# Reading an antibody interface on a CHP02436-containing protein

Let's begin with a lysine. It sits in a helix of our target, a bacterial CHP02436-containing protein, right beside a glutamate, and both chains of our antibody Fv reach for it.

Here is the target: MNEQEFKDRTKKLALRVIRLVGKLPNNYIAEVIGKQLLRSATSVGANYRAACRGKSTADLIAKLGIVLEEADECLYWMEILIEAELVAAEKLKSLMSETNEIVAMIVASIKTLRTKTKPQPKI

And here is the starting antibody: VH: QVQLQQSGPRLVRPSQTLSLTCAISGDSVSNKDVRWSWIRQSPSRGLEWLGRTYVASSVDNDYAVSVKSRITVNPDTSRNQFTLQLNSVTPEDTALYYCARHSATQDEGGFDYWGQGTLVTVSS VL: QSALTQPASVSGSPGQSITISCTGTSSDIGGYDSVTWYQQHPDKAPKVLLYYVSSRPSGVSSRFSGSKSGNTASLTISGLQAEDQADYHCSSSARGNQTVFGGGTKLTVL

Here is the predicted structure of the unmutated complex.
Amino acid sequence: MNEQEFKDRTKKLALRVIRLVGKLPNNYIAEVIGKQLLRSATSVGANYRAACRGKSTADLIAKLGIVLEEADECLYWMEILIEAELVAAEKLKSLMSETNEIVAMIVASIKTLRTKTKPQPKI
Amino acid sequence: QVQLQQSGPRLVRPSQTLSLTCAISGDSVSNKDVRWSWIRQSPSRGLEWLGRTYVASSVDNDYAVSVKSRITVNPDTSRNQFTLQLNSVTPEDTALYYCARHSATQDEGGFDYWGQGTLVTVSS
Amino acid sequence: QSALTQPASVSGSPGQSITISCTGTSSDIGGYDSVTWYQQHPDKAPKVLLYYVSSRPSGVSSRFSGSKSGNTASLTISGLQAEDQADYHCSSSARGNQTVFGGGTKLTVL
Repeated sequence: MNEQEFKDRTKKLALRVIRLVGKLPNNYIAEVIGKQLLRSATSVGANYRAACRGKSTADLIAKLGIVLEEADECLYWMEILIEAELVAAEKLKSLMSETNEIVAMIVASIKTLRTKTKPQPKI
Repeated sequence: QVQLQQSGPRLVRPSQTLSLTCAISGDSVSNKDVRWSWIRQSPSRGLEWLGRTYVASSVDNDYAVSVKSRITVNPDTSRNQFTLQLNSVTPEDTALYYCARHSATQDEGGFDYWGQGTLVTVSS
Repeated sequence: QSALTQPASVSGSPGQSITISCTGTSSDIGGYDSVTWYQQHPDKAPKVLLYYVSSRPSGVSSRFSGSKSGNTASLTISGLQAEDQADYHCSSSARGNQTVFGGGTKLTVL
């Protein structure tokens, strides 16, 4: 995973969610769900940047765990928008696909880093 | 600037497989903002969506219920194209076949670019 | 596979307004805004006129407008012109994994 590439992708995710939330129906339920989605989506990139400044592998793993939680939460709120009939599924196809890829890359990174932090034989 | 160029046989015998190819220029079959579909048109049934492919880190395909058991849509990123295979055809599959690009975002919608069309006749 | 219902034909005189309806169910039209309208001239592929009920692509005349009420979407063509004589189709992709089309409407300009 290229650090700069992932910073760019997570920022673009946030910007795409900002545009999505701006086009939600003007009603109370969409406003509440939209605020949750907006918070989680903007937090993905912000927490990734914080993870990149970590000083140890254990710190990096912990911070990537937070990034993972925020990215998965984005998927949850988008699923809710579709199932609550606030956004048609076709509108979210690309955004959900990108968010799933971000989740998968974070999971893979954490798995790789955990093999680096586990005790080796004789250590 | 986006162009879709279709190719494939115009006559297919009953029980055989109909195979068509859609070559893309001005865009990529792996563009994450669009999906790629096959649609057919006949005087008796009008426009009928058959299936689509979406190419990202993995391939995600959807097929119309009416043809789901017989259809395969395959992207080919190295040739920047996608194909239709429709198995076990009957004369009822005679139609004008189109490939088309379909948005996967909220910013644009509908099938915005179409191939030139291929009239496929299924006859013995 | 559910089809969307359109009138087989409509007609109008130059300068008039006409409306073409597209009726479906709550799962394809009523609960969502995933309606697209196409214009198709003879021997040509369809062209998008409106998407998401009422959004107009760049280059499409403002004479074309769309709305939805309940399970029925409507295409309105104002200031009818001879070049508007064509077939008109509606579609819905609301569920994301399926796309359905209406039967089509032939518009005759008198």

That lysine is Lys91, and its neighbour is Glu90. Antibody residues carry HC or LC, for heavy or light chain, and unlabelled residues belong to the target. Numbering runs sequentially along each chain, without an antibody scheme. Every structure and every effect on binding I describe is a computational prediction, not a measurement. Each trial mutates the current lead, the best design so far, and is compared with it.

## The light chain loops and CDR-H3

Trial 1 is LC S34H/G96R, and it is predicted to bind far worse. In the current lead, LC Ser34 of CDR-L1 hydrogen-bonds to Glu90, while LC Gly96 of CDR-L3 just grazes Ala89 and Glu90. Larger side chains may crowd this spot, but the variant cannot be placed reliably on the target, so we have no new contacts to inspect.

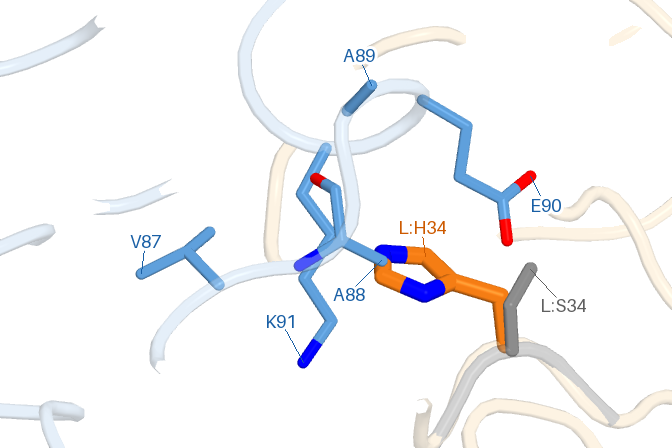
LC S34H is overlaid on the current lead's pose near Ala89, Glu90 and Lys91, with the old side chain gray, the new one orange and target residues blue. Each close-up shows one of several predicted models, with close polar atoms joined by dashes; the discussion ignores those that don't recur across predictions.

In trial 2, HC A104D/LC Y32F, predicted binding is greatly reduced. HC Ala104 in CDR-H3 rests against Lys93 and makes a main-chain hydrogen bond with Ser94, and LC Tyr32 lies across Glu85, Val87 and Ala88. No dependable complex emerges. Burying a charge against the helix could be costly, as could removing the tyrosine hydroxyl.

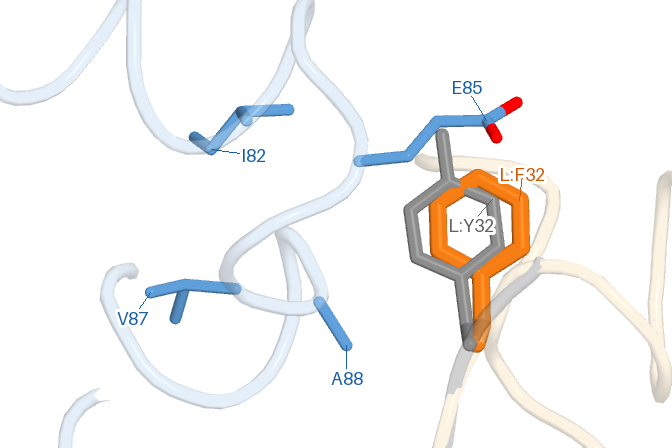
LC Y32F is superimposed on the current lead's pose, beside Ile82, Glu85, Val87 and Ala88.

Trial 3, HC D107G/LC G31R, is expected to reduce affinity sharply. Glycine removes the carboxylate with which HC Asp107 forms a salt bridge to Lys23, while arginine arrives where LC Gly31 only brushes Glu85. The lost bridge is a plausible cause, though the variant's placement is too uncertain to tell.

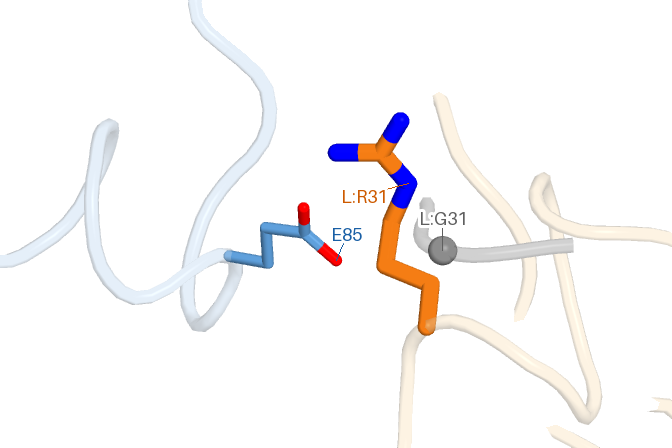
LC G31R is shown with Glu85.

With HC D107F/LC D33Y, trial 4 is predicted to bind much worse. These aspartates pair with lysines, HC Asp107 with Lys23 and LC Asp33 with Lys91. There is no trustworthy structure for the variant, but neutral rings presumably cannot replace that charge pairing.

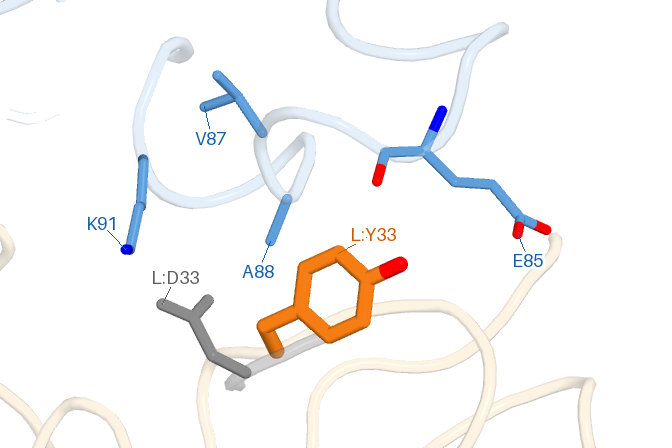
LC D33Y is laid onto the current lead's pose, near Glu85, Val87, Ala88 and Lys91.

## CDR-H3 and the contacts around it

Trial 5 brings HC Q106S/LC Y32L, and predicted binding drops steeply. HC Gln106 spans the site: it hydrogen-bonds to the backbone of Arg19, leans on Leu20 and Lys91, and bonds main chain to main chain with Lys91. Serine is probably too short for that reach, and leucine lacks the flat ring that LC Tyr32 sets against the target loop. Without a convincing pose, both ideas remain inferences.

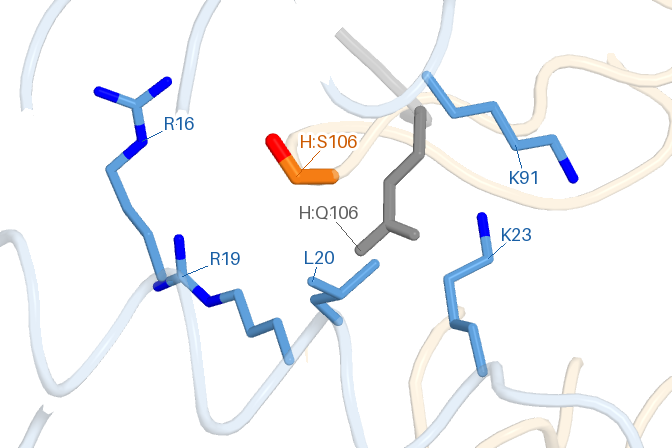
HC Q106S appears among Arg16, Arg19, Leu20, Lys23 and Lys91.

Trial 6, HC Y54R/A104N, is predicted to bind far worse. HC Tyr54 in CDR-H2 lies against Lys93 and Ser97, and HC Ala104 touches the same lysine. Arginine might repel Lys93, and asparagine might be too bulky for the alanine's place. The variant finds no clear binding position in which to check either idea.

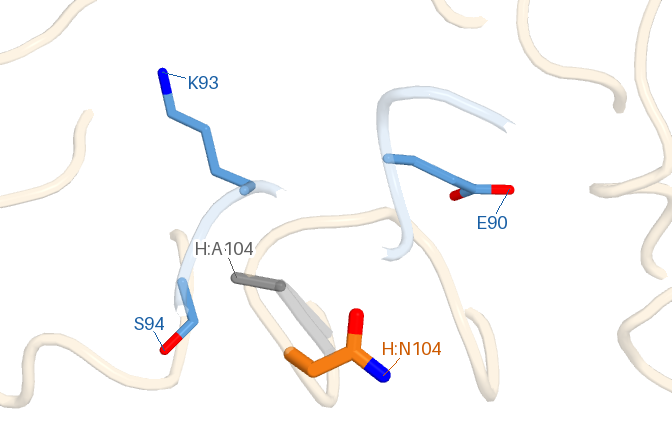
HC A104N is overlaid on the current lead's pose, beside Glu90, Lys93 and Ser94.

For trial 7, HC Q106V/LC A94G, the expected loss of affinity is large. Valine cannot make the glutamine's side-chain hydrogen bond to Arg19. Glycine could keep the backbone bond between LC Ala94 and Ala89, but may loosen CDR-L3. Again, the modelled complex is too uncertain to read.

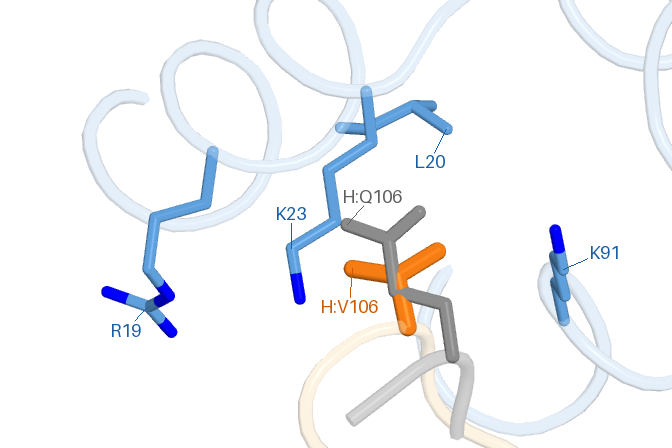
HC Q106V is shown with Arg19, Leu20, Lys23 and Lys91.

Trial 8 is LC D33S/S93H, and predicted binding is strongly reduced. The first mutation removes the charge that pairs with Lys91, and the second puts a ring where LC Ser93 fits against Glu90. Lost attraction and crowding are both possible, and no reliable pose separates them. The starting antibody remains the current lead.

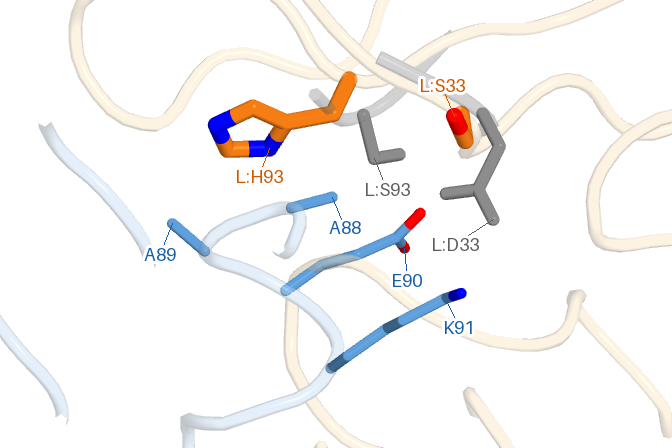
LC D33S/S93H is superimposed on the current lead's pose, near Ala88, Ala89, Glu90 and Lys91.

Trial 9, HC Q106E/LC G31R, is predicted to bind far better. HC Glu106 keeps the Leu20 contact and the backbone bond to Lys91, and trades the glutamine's side-chain hydrogen bond for salt bridges with Arg16 and Arg19. Similar reach with a negative charge seems well suited to this basic helix. Meanwhile, LC Arg31 settles against Glu85, so we cannot credit either mutation alone.

Elsewhere, HC Arg52 pairs with Glu90, HC Thr105 meets Ser94 and LC Tyr52 bonds to the Lys23 backbone, while HC Lys32, Tyr54 and Ala104 give up some contact. Both mutations carry forward into the current lead.

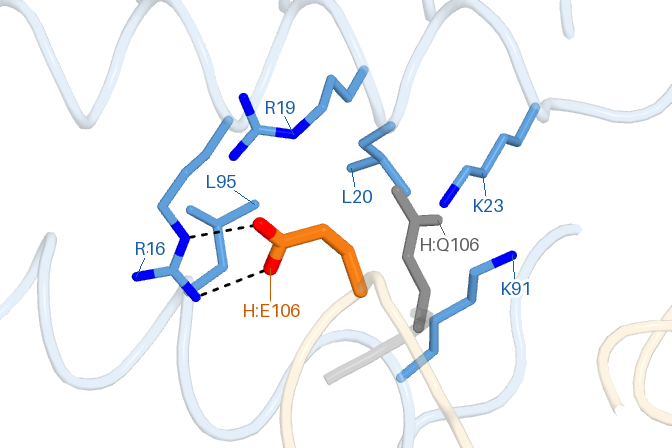
HC Q106E appears among Arg16, Arg19, Leu20, Lys23, Lys91 and Leu95.

## Around Glu90, Lys91 and Lys93

In trial 10, HC D60S/S103D, predicted binding is reduced. The salt bridge from HC Asp60 in CDR-H2 to Lys93 becomes a serine hydrogen bond, probably a weaker substitute. HC Ser103 hardly reaches Glu90, and its replacement finds no lasting partner. HC Lys32 also loses its bridge to Glu101, though it gains packing against Ser97 and Glu98.

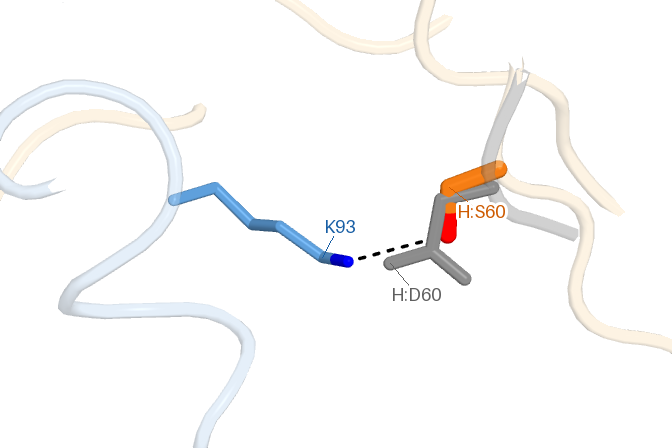
HC D60S is shown with Lys93.

Trial 11, HC R35Y/LC S34E, is expected to enhance affinity. In the current lead, HC Arg35 of CDR-H1 merely rests against Glu90, whereas tyrosine covers both Glu90 and Lys93. LC Ser34 by now has no stable contact, and glutamate reaches Lys91 to form a salt bridge. Broader packing and the added charge pair may both help. HC Lys32 also regains its backbone hydrogen bond to Ser94, and HC Tyr54 its contact with Ser97. This variant becomes the current lead.

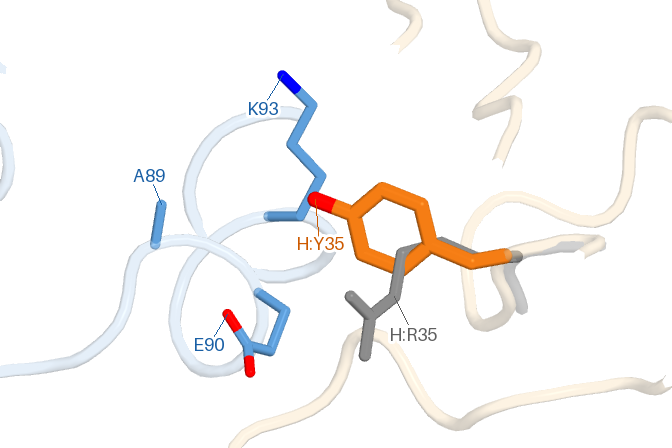
HC R35Y is drawn beside Ala89, Glu90 and Lys93.

With HC Y35E/A104Y, trial 12 is predicted to bind much worse. HC Glu35 gains a salt bridge to Lys93, but sits close to the like charge of Glu90. HC Tyr104 presses against Glu90 and Lys91 without the alanine's backbone bond to Ser94, and the backbone bond from HC Glu106 to Lys91 goes too. My reading is that repulsion and a displaced CDR-H3 outweigh the new contacts.

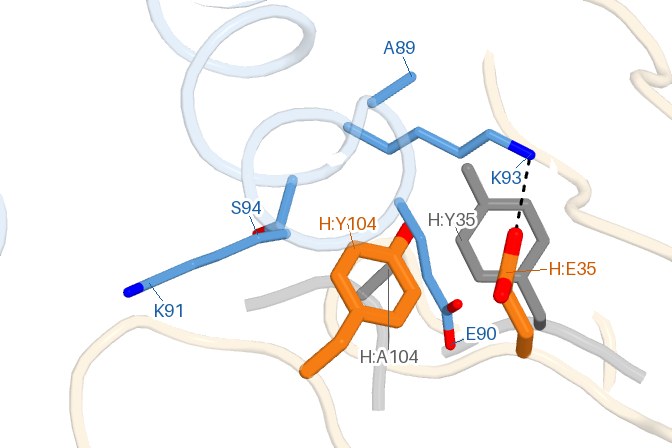
HC Y35E/A104Y appears with Ala89, Glu90, Lys91, Lys93 and Ser94.

## Ser94 and the basic helix

Trial 13 is HC T105I/LC R95Y, and predicted binding is reduced. HC Thr105 sits against Ser94, while isoleucine only skims Arg16, Lys91 and Ser94. LC Tyr95 still touches Glu85 but cannot keep the arginine's salt bridge. HC Glu106 also loses its bridge to Arg19 and a backbone hydrogen bond with Lys23, so the cost may come from both sides of the site.

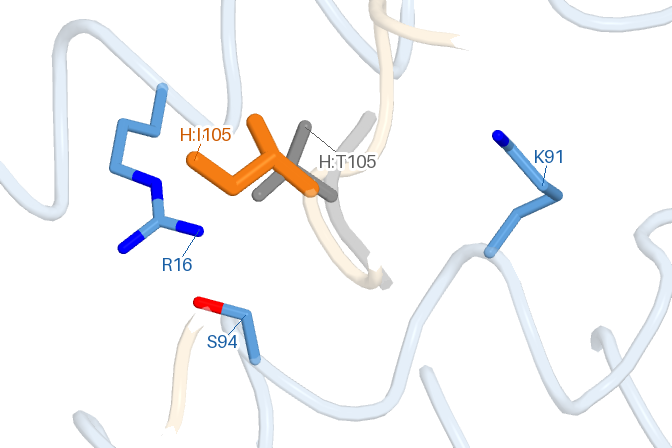
HC T105I is shown with Arg16, Lys91 and Ser94.

Trial 14, HC D33G/Y35F, is expected to reduce affinity greatly. Glycine removes the side chain with which HC Asp33 hydrogen-bonds to Ser94, and may make CDR-H1 floppier. Phenylalanine retains the ring that covers Glu90 and Lys93, but not its hydroxyl. The variant has no well-defined pose, so the cause stays open.

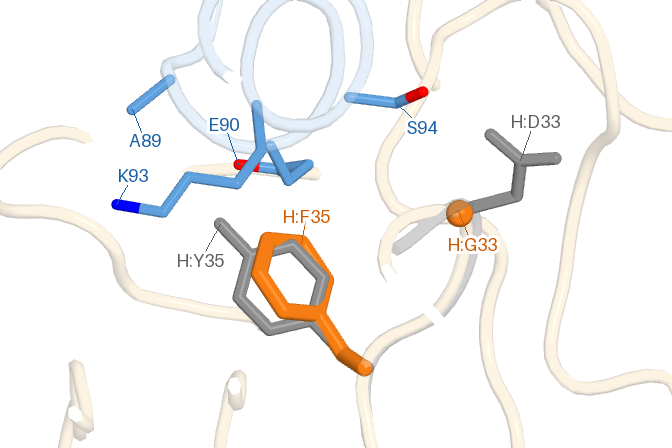
HC D33G/Y35F is laid onto the current lead's pose, near Ala89, Glu90, Lys93 and Ser94.

In trial 15, HC N31S/D107G, the antibody is predicted to bind worse. Neither side chain at HC position 31 holds a steady contact. HC Asp107, however, bridges Arg19 and Lys23 in the current lead, and glycine scarcely reaches Lys23. Next door, HC Glu106 loses its own bonds to those residues. The contacts point to the missing aspartate, although the trial does not isolate it.

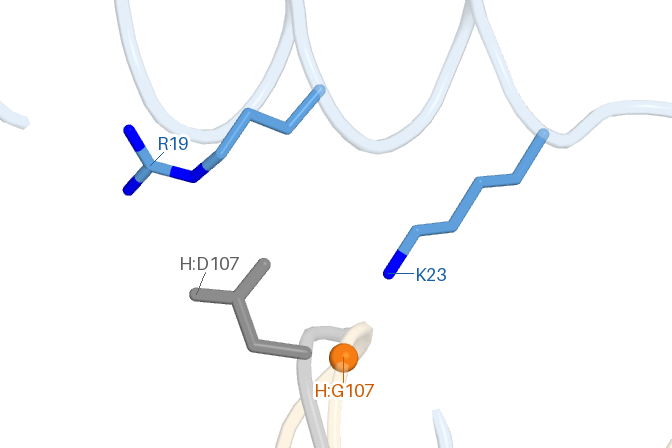
HC D107G is drawn with Arg19 and Lys23.

## The whole interface

The best design overall comes from trial 11. It carries HC R35Y/Q106E and LC G31R/S34E, and is predicted to bind far better than the start, in a confidently modelled complex.

Here is its sequence: VH: QVQLQQSGPRLVRPSQTLSLTCAISGDSVSNKDVYWSWIRQSPSRGLEWLGRTYVASSVDNDYAVSVKSRITVNPDTSRNQFTLQLNSVTPEDTALYYCARHSATEDEGGFDYWGQGTLVTVSS VL: QSALTQPASVSGSPGQSITISCTGTSSDIGRYDEVTWYQQHPDKAPKVLLYYVSSRPSGVSSRFSGSKSGNTASLTISGLQAEDQADYHCSSSARGNQTVFGGGTKLTVL

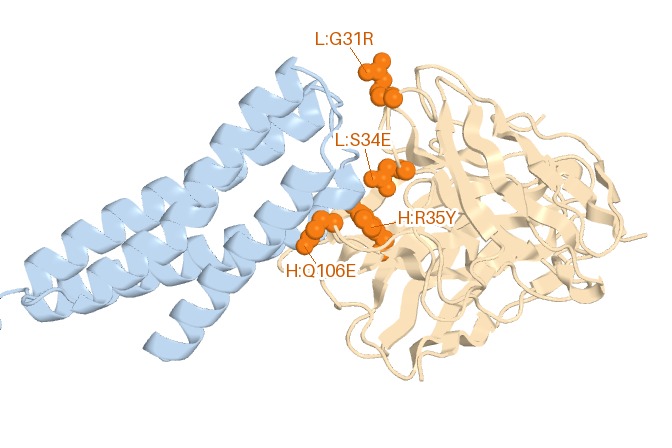
The final complex shows the target in pale blue and the antibody in pale orange, with the side chains of HC R35Y/Q106E and LC G31R/S34E as orange spheres.

So what does this target want? Every trial pairs mutations, so lessons about single positions are inferences. Context matters too: LC G31R appears in both a large predicted loss and a large predicted gain.

The predictions favor charges matched patch by patch. Acidic side chains at HC 106 and 107 face Arg16, Arg19 and Lys23, while HC Asp60 takes Lys93 and LC Glu34 takes Lys91. Basic side chains answer the glutamates: LC Arg31 and Arg95 at Glu85, HC Arg52 at Glu90, and HC Lys32 at Glu98 and Glu101.

Between those charges, they favor tyrosines at HC 35, HC 54 and LC 32 for packing, with HC Asp33 and Thr105 against Ser94. A small residue at HC 104 appears to let the CDR-H3 backbone bond to Lys91 and Ser94.

They argue against trading salt bridges for neutral side chains, shortening HC 106, enlarging HC 104, or setting an acid so that it reaches Lys93 only by approaching Glu90.